# Fitting a minibinder to the strands of a DUF4377 domain

The binder covered a stretch of β-strands, rich in aromatic side chains and bordered by glutamates, on a DUF4377 domain-containing protein from Bacteroidota. The sequence used may be one domain of that protein.

Target: MKTLITLFTLLSFVFVKDQETLSIKATFFGHEEGFYYFTDFNDNSFFFEGVEAAAKEKFDLTKKSFIGKKFNITYKIETTKGEYGEEYYASIIVDLVMLE

Starting design: SKRERIRKRLEEIYDELKEKLDKKFPDEPGDDEEYLESLIRRGMNAIFRRFPPEEVDEAQELFYELLDSKGVPAEIRKRLRFVRLRQ

A model of the two together, with the target as the first chain:
Amino acid sequence: MKTLITLFTLLSFVFVKDQETLSIKATFFGHEEGFYYFTDFNDNSFFFEGVEAAAKEKFDLTKKSFIGKKFNITYKIETTKGEYGEEYYASIIVDLVMLE
Amino acid sequence: SKRERIRKRLEEIYDELKEKLDKKFPDEPGDDEEYLESLIRRGMNAIFRRFPPEEVDEAQELFYELLDSKGVPAEIRKRLRFVRLRQ
Repeated sequence: MKTLITLFTLLSFVFVKDQETLSIKATFFGHEEGFYYFTDFNDNSFFFEGVEAAAKEKFDLTKKSFIGKKFNITYKIETTKGEYGEEYYASIIVDLVMLE
Repeated sequence: SKRERIRKRLEEIYDELKEKLDKKFPDEPGDDEEYLESLIRRGMNAIFRRFPPEEVDEAQELFYELLDSKGVPAEIRKRLRFVRLRQ
């Protein structure tokens, strides 16, 4: 019994280490073909390839009414394989807080 | 060479995007600002998704050179500076 609990705890610990998040403040610029475009306050543009359900529930960024609104964006970066087998980094929104 | 391979792949991406955008903007010339901004955004999207990470910086440089050769105004290219989000 104690051995099974210890092993389960170790496996849980390993899985948790893959869930780091980052944050950035930026203005929402629009949604195009499943990609979400933002511009930070230094005029650098970037995009996200997905939005987790919790963030979608707060703000549906497919709506044009959010264009021009500022957000504090919590996101994660996942390494994945593209359609041609190339490894690339996908940025996924995990939380949104509207500023103002 | 590696640089020439990247350039050729970028020309294929440009042609793909132009075909799609011509359908999306059937009544506007290919030099409209909205058209060109979408072309740049879709091009950067493709570079970040279709190239190995170590080739992305060079692919971006070559893509801006390609856009210049296609007559895309420098002002539009300078306003749409894309960066990769850091981990």

The 87-residue binder met this surface with its second helix and its C-terminal loop. Every structure here was computed and every binding outcome inferred from those models, with nothing measured. Each step was compared with the baseline, the best design up to that point.

## Step 1: R42K and L85P

With R42K in helix 2 and L85P in the C-terminal loop, computed binding went down sharply. Binder R42 had formed salt bridges with target E32 and E33, while L85 had rested on target F46, F48 and Y75. The variant could not be placed reliably. Lysine keeps the charge, so proline, which restricts the backbone and lacks an amide hydrogen, was the likelier culprit.

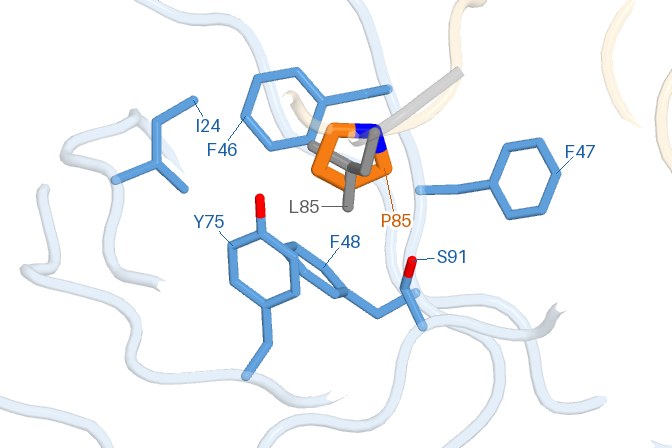
L85P near target F46, F48 and Y75, with the old side chain gray, the new one orange and target residues blue. These views use one predicted model apiece and draw its polar contacts as dashes; only those that persist from model to model count as bonds in the text.

## Step 2: R42E and L85F

The predicted effect of R42E with L85F was strongly negative. Again the model settled on no trustworthy arrangement. Glutamate could have been repelled by target E32 and E33, and phenylalanine could have crowded the aromatic rings that had accommodated leucine.

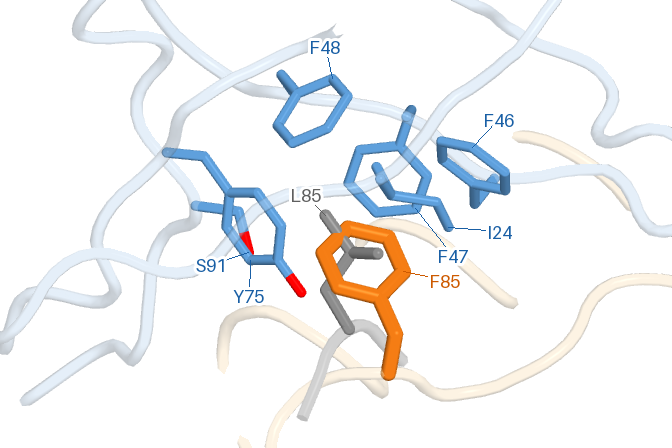
L85F beside target F46, F48 and Y75.

## Step 3: R42Q and N45V

R42Q and N45V, both in helix 2, sent computed binding up. Binder Q42 still lay against target E32 but gave up the salt bridges, so those were evidently dispensable in this combination. V45 kept the asparagine's contacts with target F35 and F47 and added Y37. A small hydrophobic group plausibly suited these rings better than an amide, though neither replacement was tested alone. Both entered the baseline.

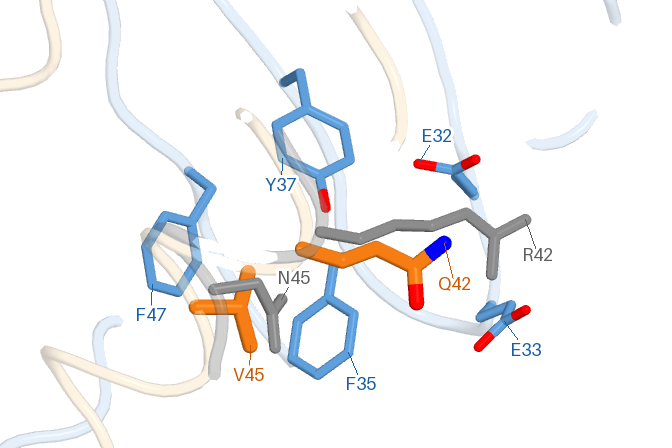
N45V and R42Q with target E32, E33, F35, Y37 and F47.

## Step 4: F48R and R49V

Computed binding went down with the neighboring helix 2 replacements F48R and R49V. Binder R48 touched target F47, as the phenylalanine had. In the baseline, binder R49 lay on target F35 and Y88, hydrogen-bonded to Y88 and formed a salt bridge with E49. Valine retained only the packing on Y88. Losing arginine's reach and charge was a reasonable explanation, although the new charge at 48 may have contributed.

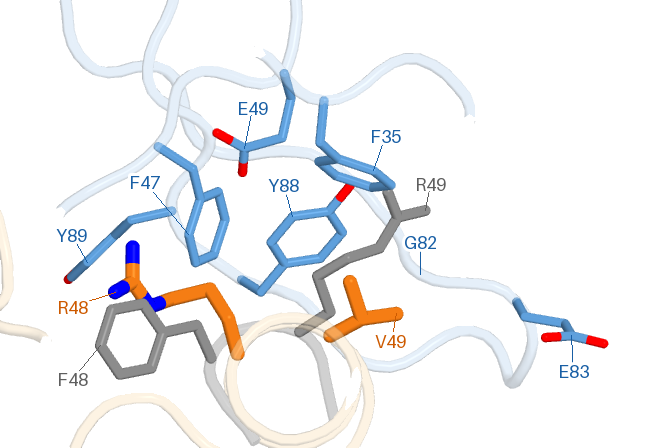
R49V and F48R with target F35, F47, E49 and Y88.

## Step 5: V45I and R50S

V45I and R50S, also in helix 2, had a large negative predicted effect. Binder I45 met the same rings as valine: target F35, Y37 and F47. R50 had only grazed target E86, and S50 grazed E83 and Y84 instead. Binder R9 even gained a salt bridge to E83, along with packing and a hydrogen bond to Y84. These contacts did not account for the drop.

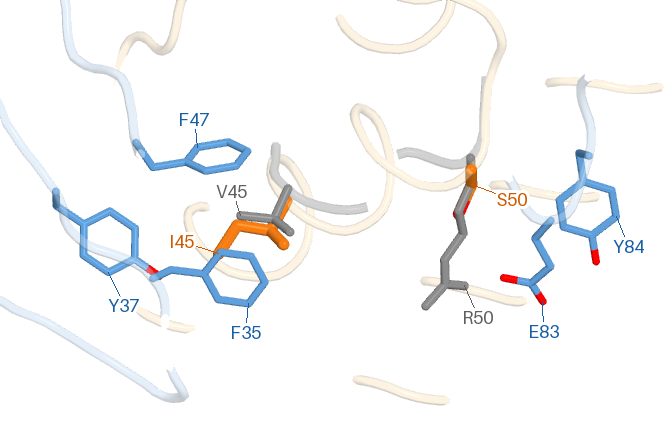
V45I and R50S with target F35, Y37, F47, E83 and Y84.

## Step 6: R9V and L85V

Computed binding held roughly level with R9V in helix 1 and L85V in the loop. Binder R9 lost only a marginal contact with target E86, and V85 still reached target F46, F48 and Y75. This aromatic patch apparently accepted a smaller aliphatic side chain. The baseline was kept.

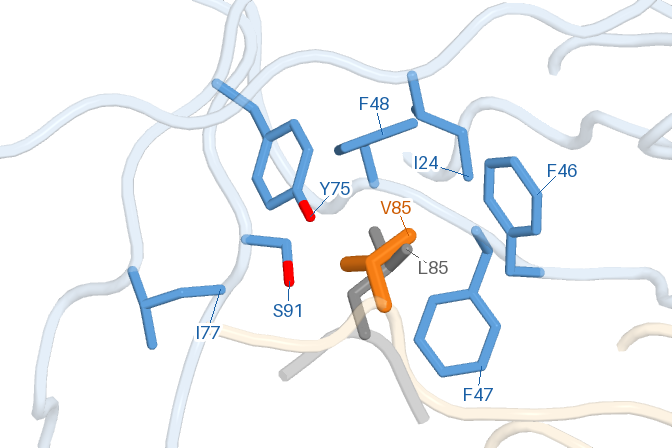
L85V among target F46, F48 and Y75.

## Step 7: F82M and L85K

For the loop replacements F82M and L85K, the predicted effect was heavily negative. Binder F82 had spanned target Y37, S45, F46 and F47, whereas methionine held only Y37 and S45. K85 lay against target I24 and F46, having left F48 and Y75. Elsewhere, binder R41 gained contact with target F29 and binder P53 lost target Y89. Removing a ring and putting a charge on a hydrophobic patch probably both loosened the loop.

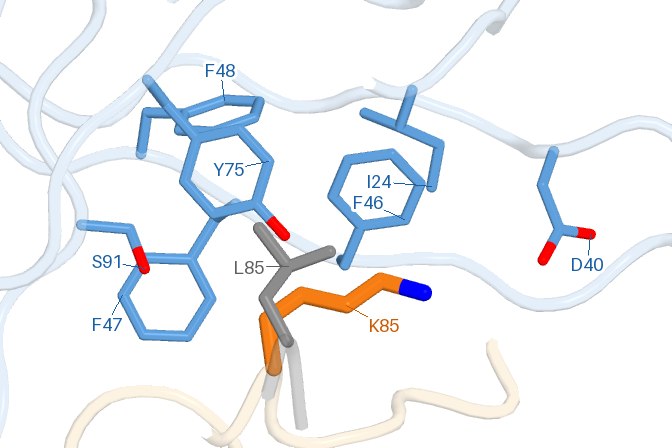
L85K with target I24, F46, F48 and Y75.

## Step 8: S38K and F48Q

The predicted effect was positive for S38K with F48Q, both in helix 2. At binder position 38, serine's hydrogen bond to target E32 became a salt bridge from lysine, a natural partner for this acidic edge. Q48 stayed against target F47, so that contact did not require a ring. Binder Q87 also picked up target Y89. The credit could not be divided, and both replacements were carried forward.

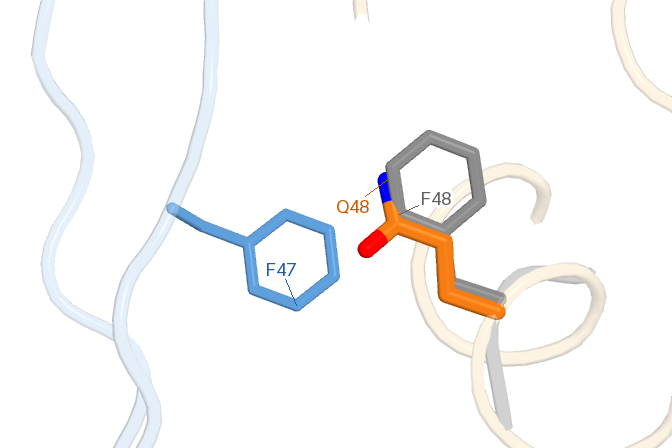
F48Q next to target F47.

## Step 9: V45W and R49F

Placing V45W and R49F in helix 2 brought computed binding down steeply. No dependable complex emerged. Binder V45 had fitted against target F35 and F47, where tryptophan may have been too bulky. Phenylalanine at 49 could not reproduce arginine's salt bridge to target E49 or its hydrogen bond to Y88.

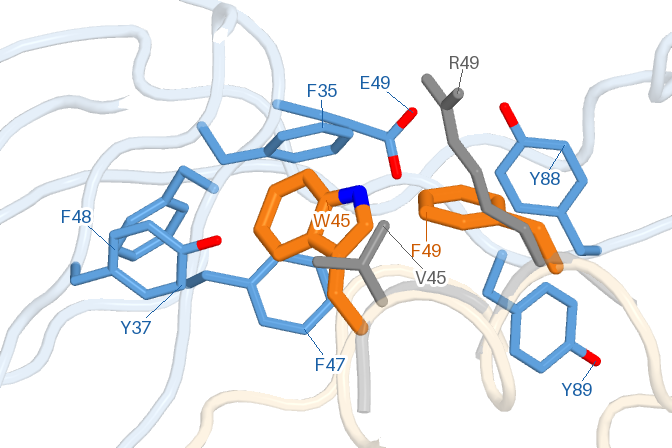
R49F and V45W near target F35, F47, E49 and Y88, with the variant laid onto the earlier design's pose.

## Step 10: E37G and Q60M

Computed binding went up with E37G in helix 2 and Q60M in helix 3. Neither binder position made a lasting contact with the target before or after, so the interface offered no direct explanation. Removing a negative charge near an acidic target might have helped, as might a shift in the binder's own packing. The pair joined the baseline.

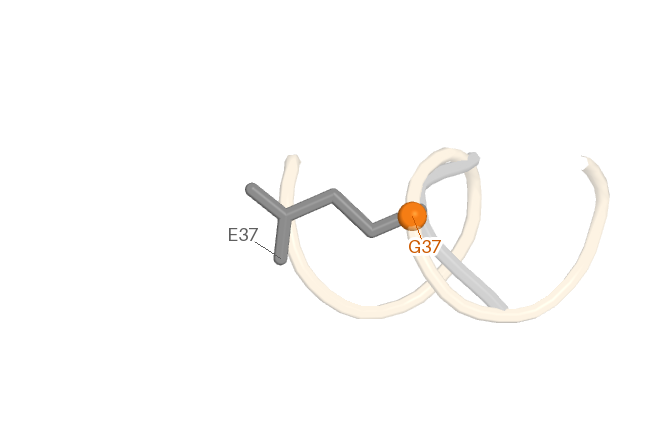
E37G, with no target residue close enough to be drawn.

## Step 11: R49S and R81N

R49S in helix 2 and R81N in the loop produced a strongly negative predicted effect. Binder N81 preserved the hydrogen bond to target N44 and the backbone pairing with S45. S49 merely brushed target Y88, abandoning F35 and E49. That pointed to position 49, as in step 4, though this variant also removed a positive charge at 81.

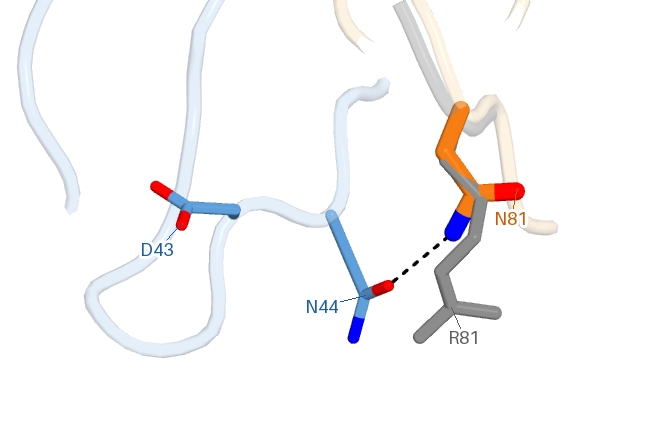
R81N beside target D43 and N44.

## Step 12: K20E and F51A

The predicted effect of K20E in helix 1, with F51A in the loop after helix 2, was negative. Binder K20 had formed a salt bridge with target E33, which glutamate could not do and would tend to repel. A51 lost the phenylalanine's faint contact with target E87. Binder K38 also lost its bridge to target E32, and binder Q87 its contact with Y89, suggesting that the disturbance spread.

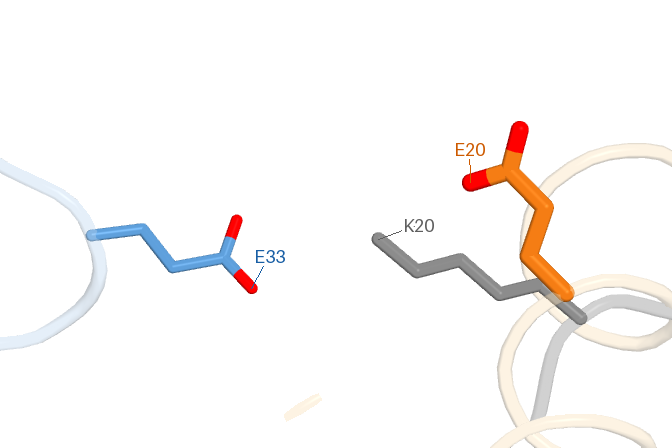
K20E opposite target E33.

## Step 13: K38Y and Q48L

K38Y and Q48L in helix 2 left computed binding about where it was. Binder Y38 exchanged the salt bridge for packing on target E32 and E33 and a hydrogen bond to E33. L48 lay on target F47, as phenylalanine, arginine and glutamine had. Both positions seemed accommodating, unless the two effects cancelled, and the baseline stood.

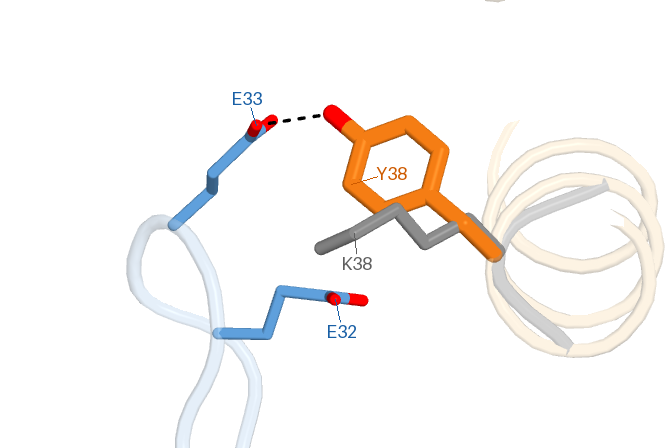
K38Y with target E32 and E33.

## Step 14: M60R and D68E

The predicted effect was essentially neutral for M60R and D68E in helix 3. Binder R60 just reached target F47, and position 68 stayed clear of the target. Binder Q48 gained a hydrogen bond to the backbone of target Y89, with no evident net benefit. Methionine thus seemed inessential at 60, but neither replacement was kept.

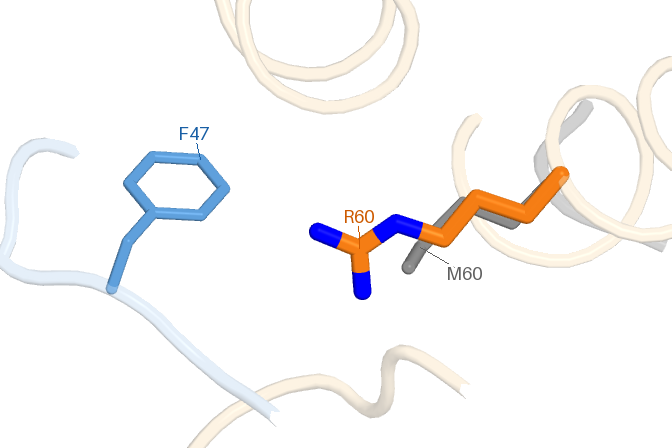
M60R near target F47.

## Step 15: R49W and F82M

Computed binding went far down with R49W in helix 2 and F82M in the loop. Binder W49 leaned on target E49 without a salt bridge and lost F35 and Y88. This time M82 kept all of phenylalanine's partners: target Y37, S45, F46 and F47. The visible damage was therefore at 49, although a flexible methionine may have filled its site less well than a ring.

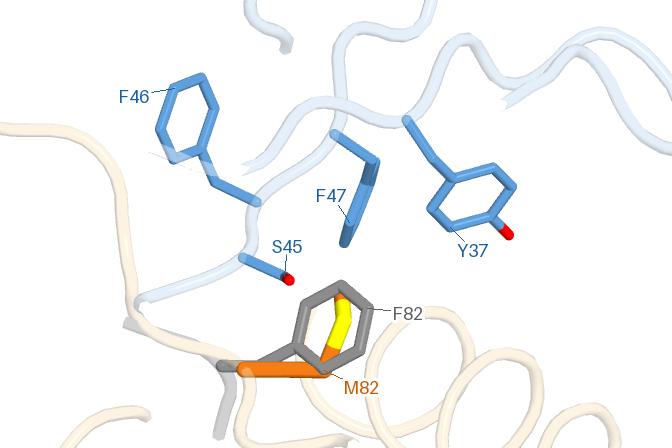
F82M with target Y37, S45, F46 and F47.

## Step 16: F82M and Q87M

Pairing F82M with Q87M in the loop had a severely negative predicted effect. Binder F82 had covered target Y37 and S45 through F47, and Q87 had rested on I77 and Y89. The binder now adopted a different pose, in which neither methionine held a consistent contact. Every variant carrying F82M had fared poorly, which suggested that the ring helped seat the loop, though it was never changed alone.

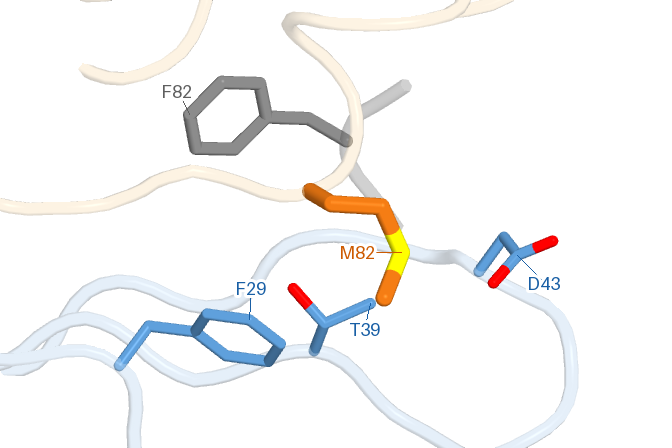
F82M near target F29, T39 and D43, with the old binder laid onto the new pose.

## Step 17: K20L and F82I

With K20L in helix 1 and F82I in the loop, computed binding went down by a wide margin. Binder L20 lost the salt bridge to target E33, and binder K38 lost its bridge to E32, as in step 12. I82 retained target S45 and F47 but no longer reached Y37 or F46. Hydrophobicity alone did not appear to substitute for either the lysine's charge or the phenylalanine's shape.

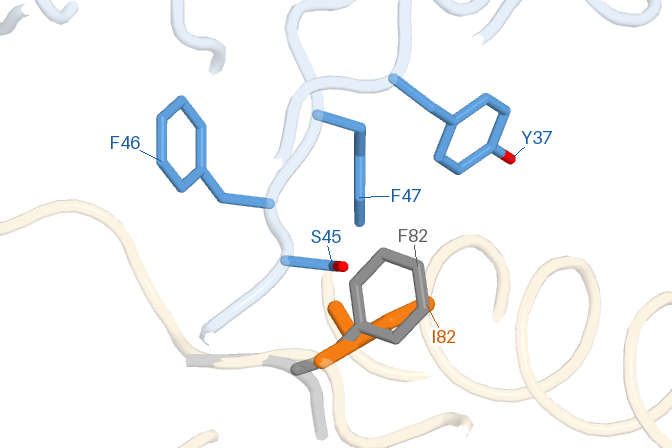
F82I with target Y37, S45, F46 and F47.

## The final design

The best design came from step 10 and carried E37G, S38K, R42Q, N45V, F48Q and Q60M. Its computed binding was far above that of the start, and its interface was predicted with confidence.

Final design: SKRERIRKRLEEIYDELKEKLDKKFPDEPGDDEEYLGKLIRQGMVAIQRRFPPEEVDEAMELFYELLDSKGVPAEIRKRLRFVRLRQ

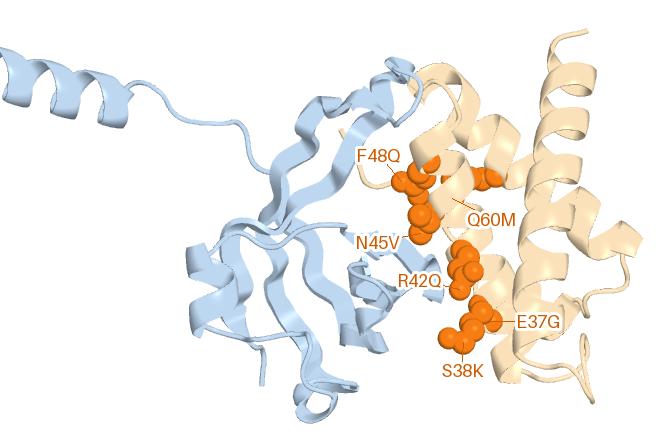
The whole final complex, with the target pale blue, the binder pale orange and side chains that differ from the start as orange spheres.

## What this target wants

The predictions favored a C-terminal loop laid along a target strand, with the backbones of binder R81 and V83 hydrogen-bonded to target S45 and that of R86 to Y75. Binder position 82 did best as phenylalanine, spread over target Y37, S45, F46 and F47. Position 85 suited leucine or valine against target F46, F48 and Y75, and Q87 continued the contact onto I77 and Y89.

On helix 2, the models favored a compact valine at 45 against target F35 and F47, and arginine at 49 to combine packing on F35 and Y88 with a salt bridge to E49. At the acidic edge, binder K20 paired with target E33, and K38 and R41 with E32. There was more latitude at 38 and 48, and position 42 needed no charge.

Since replacements always came in pairs, the cautions are inferences. The predictions argued against giving up binder K20, R49 or F82, enlarging the side chain at 45, placing glutamate opposite target E32 and E33, and putting proline, lysine or phenylalanine at 85.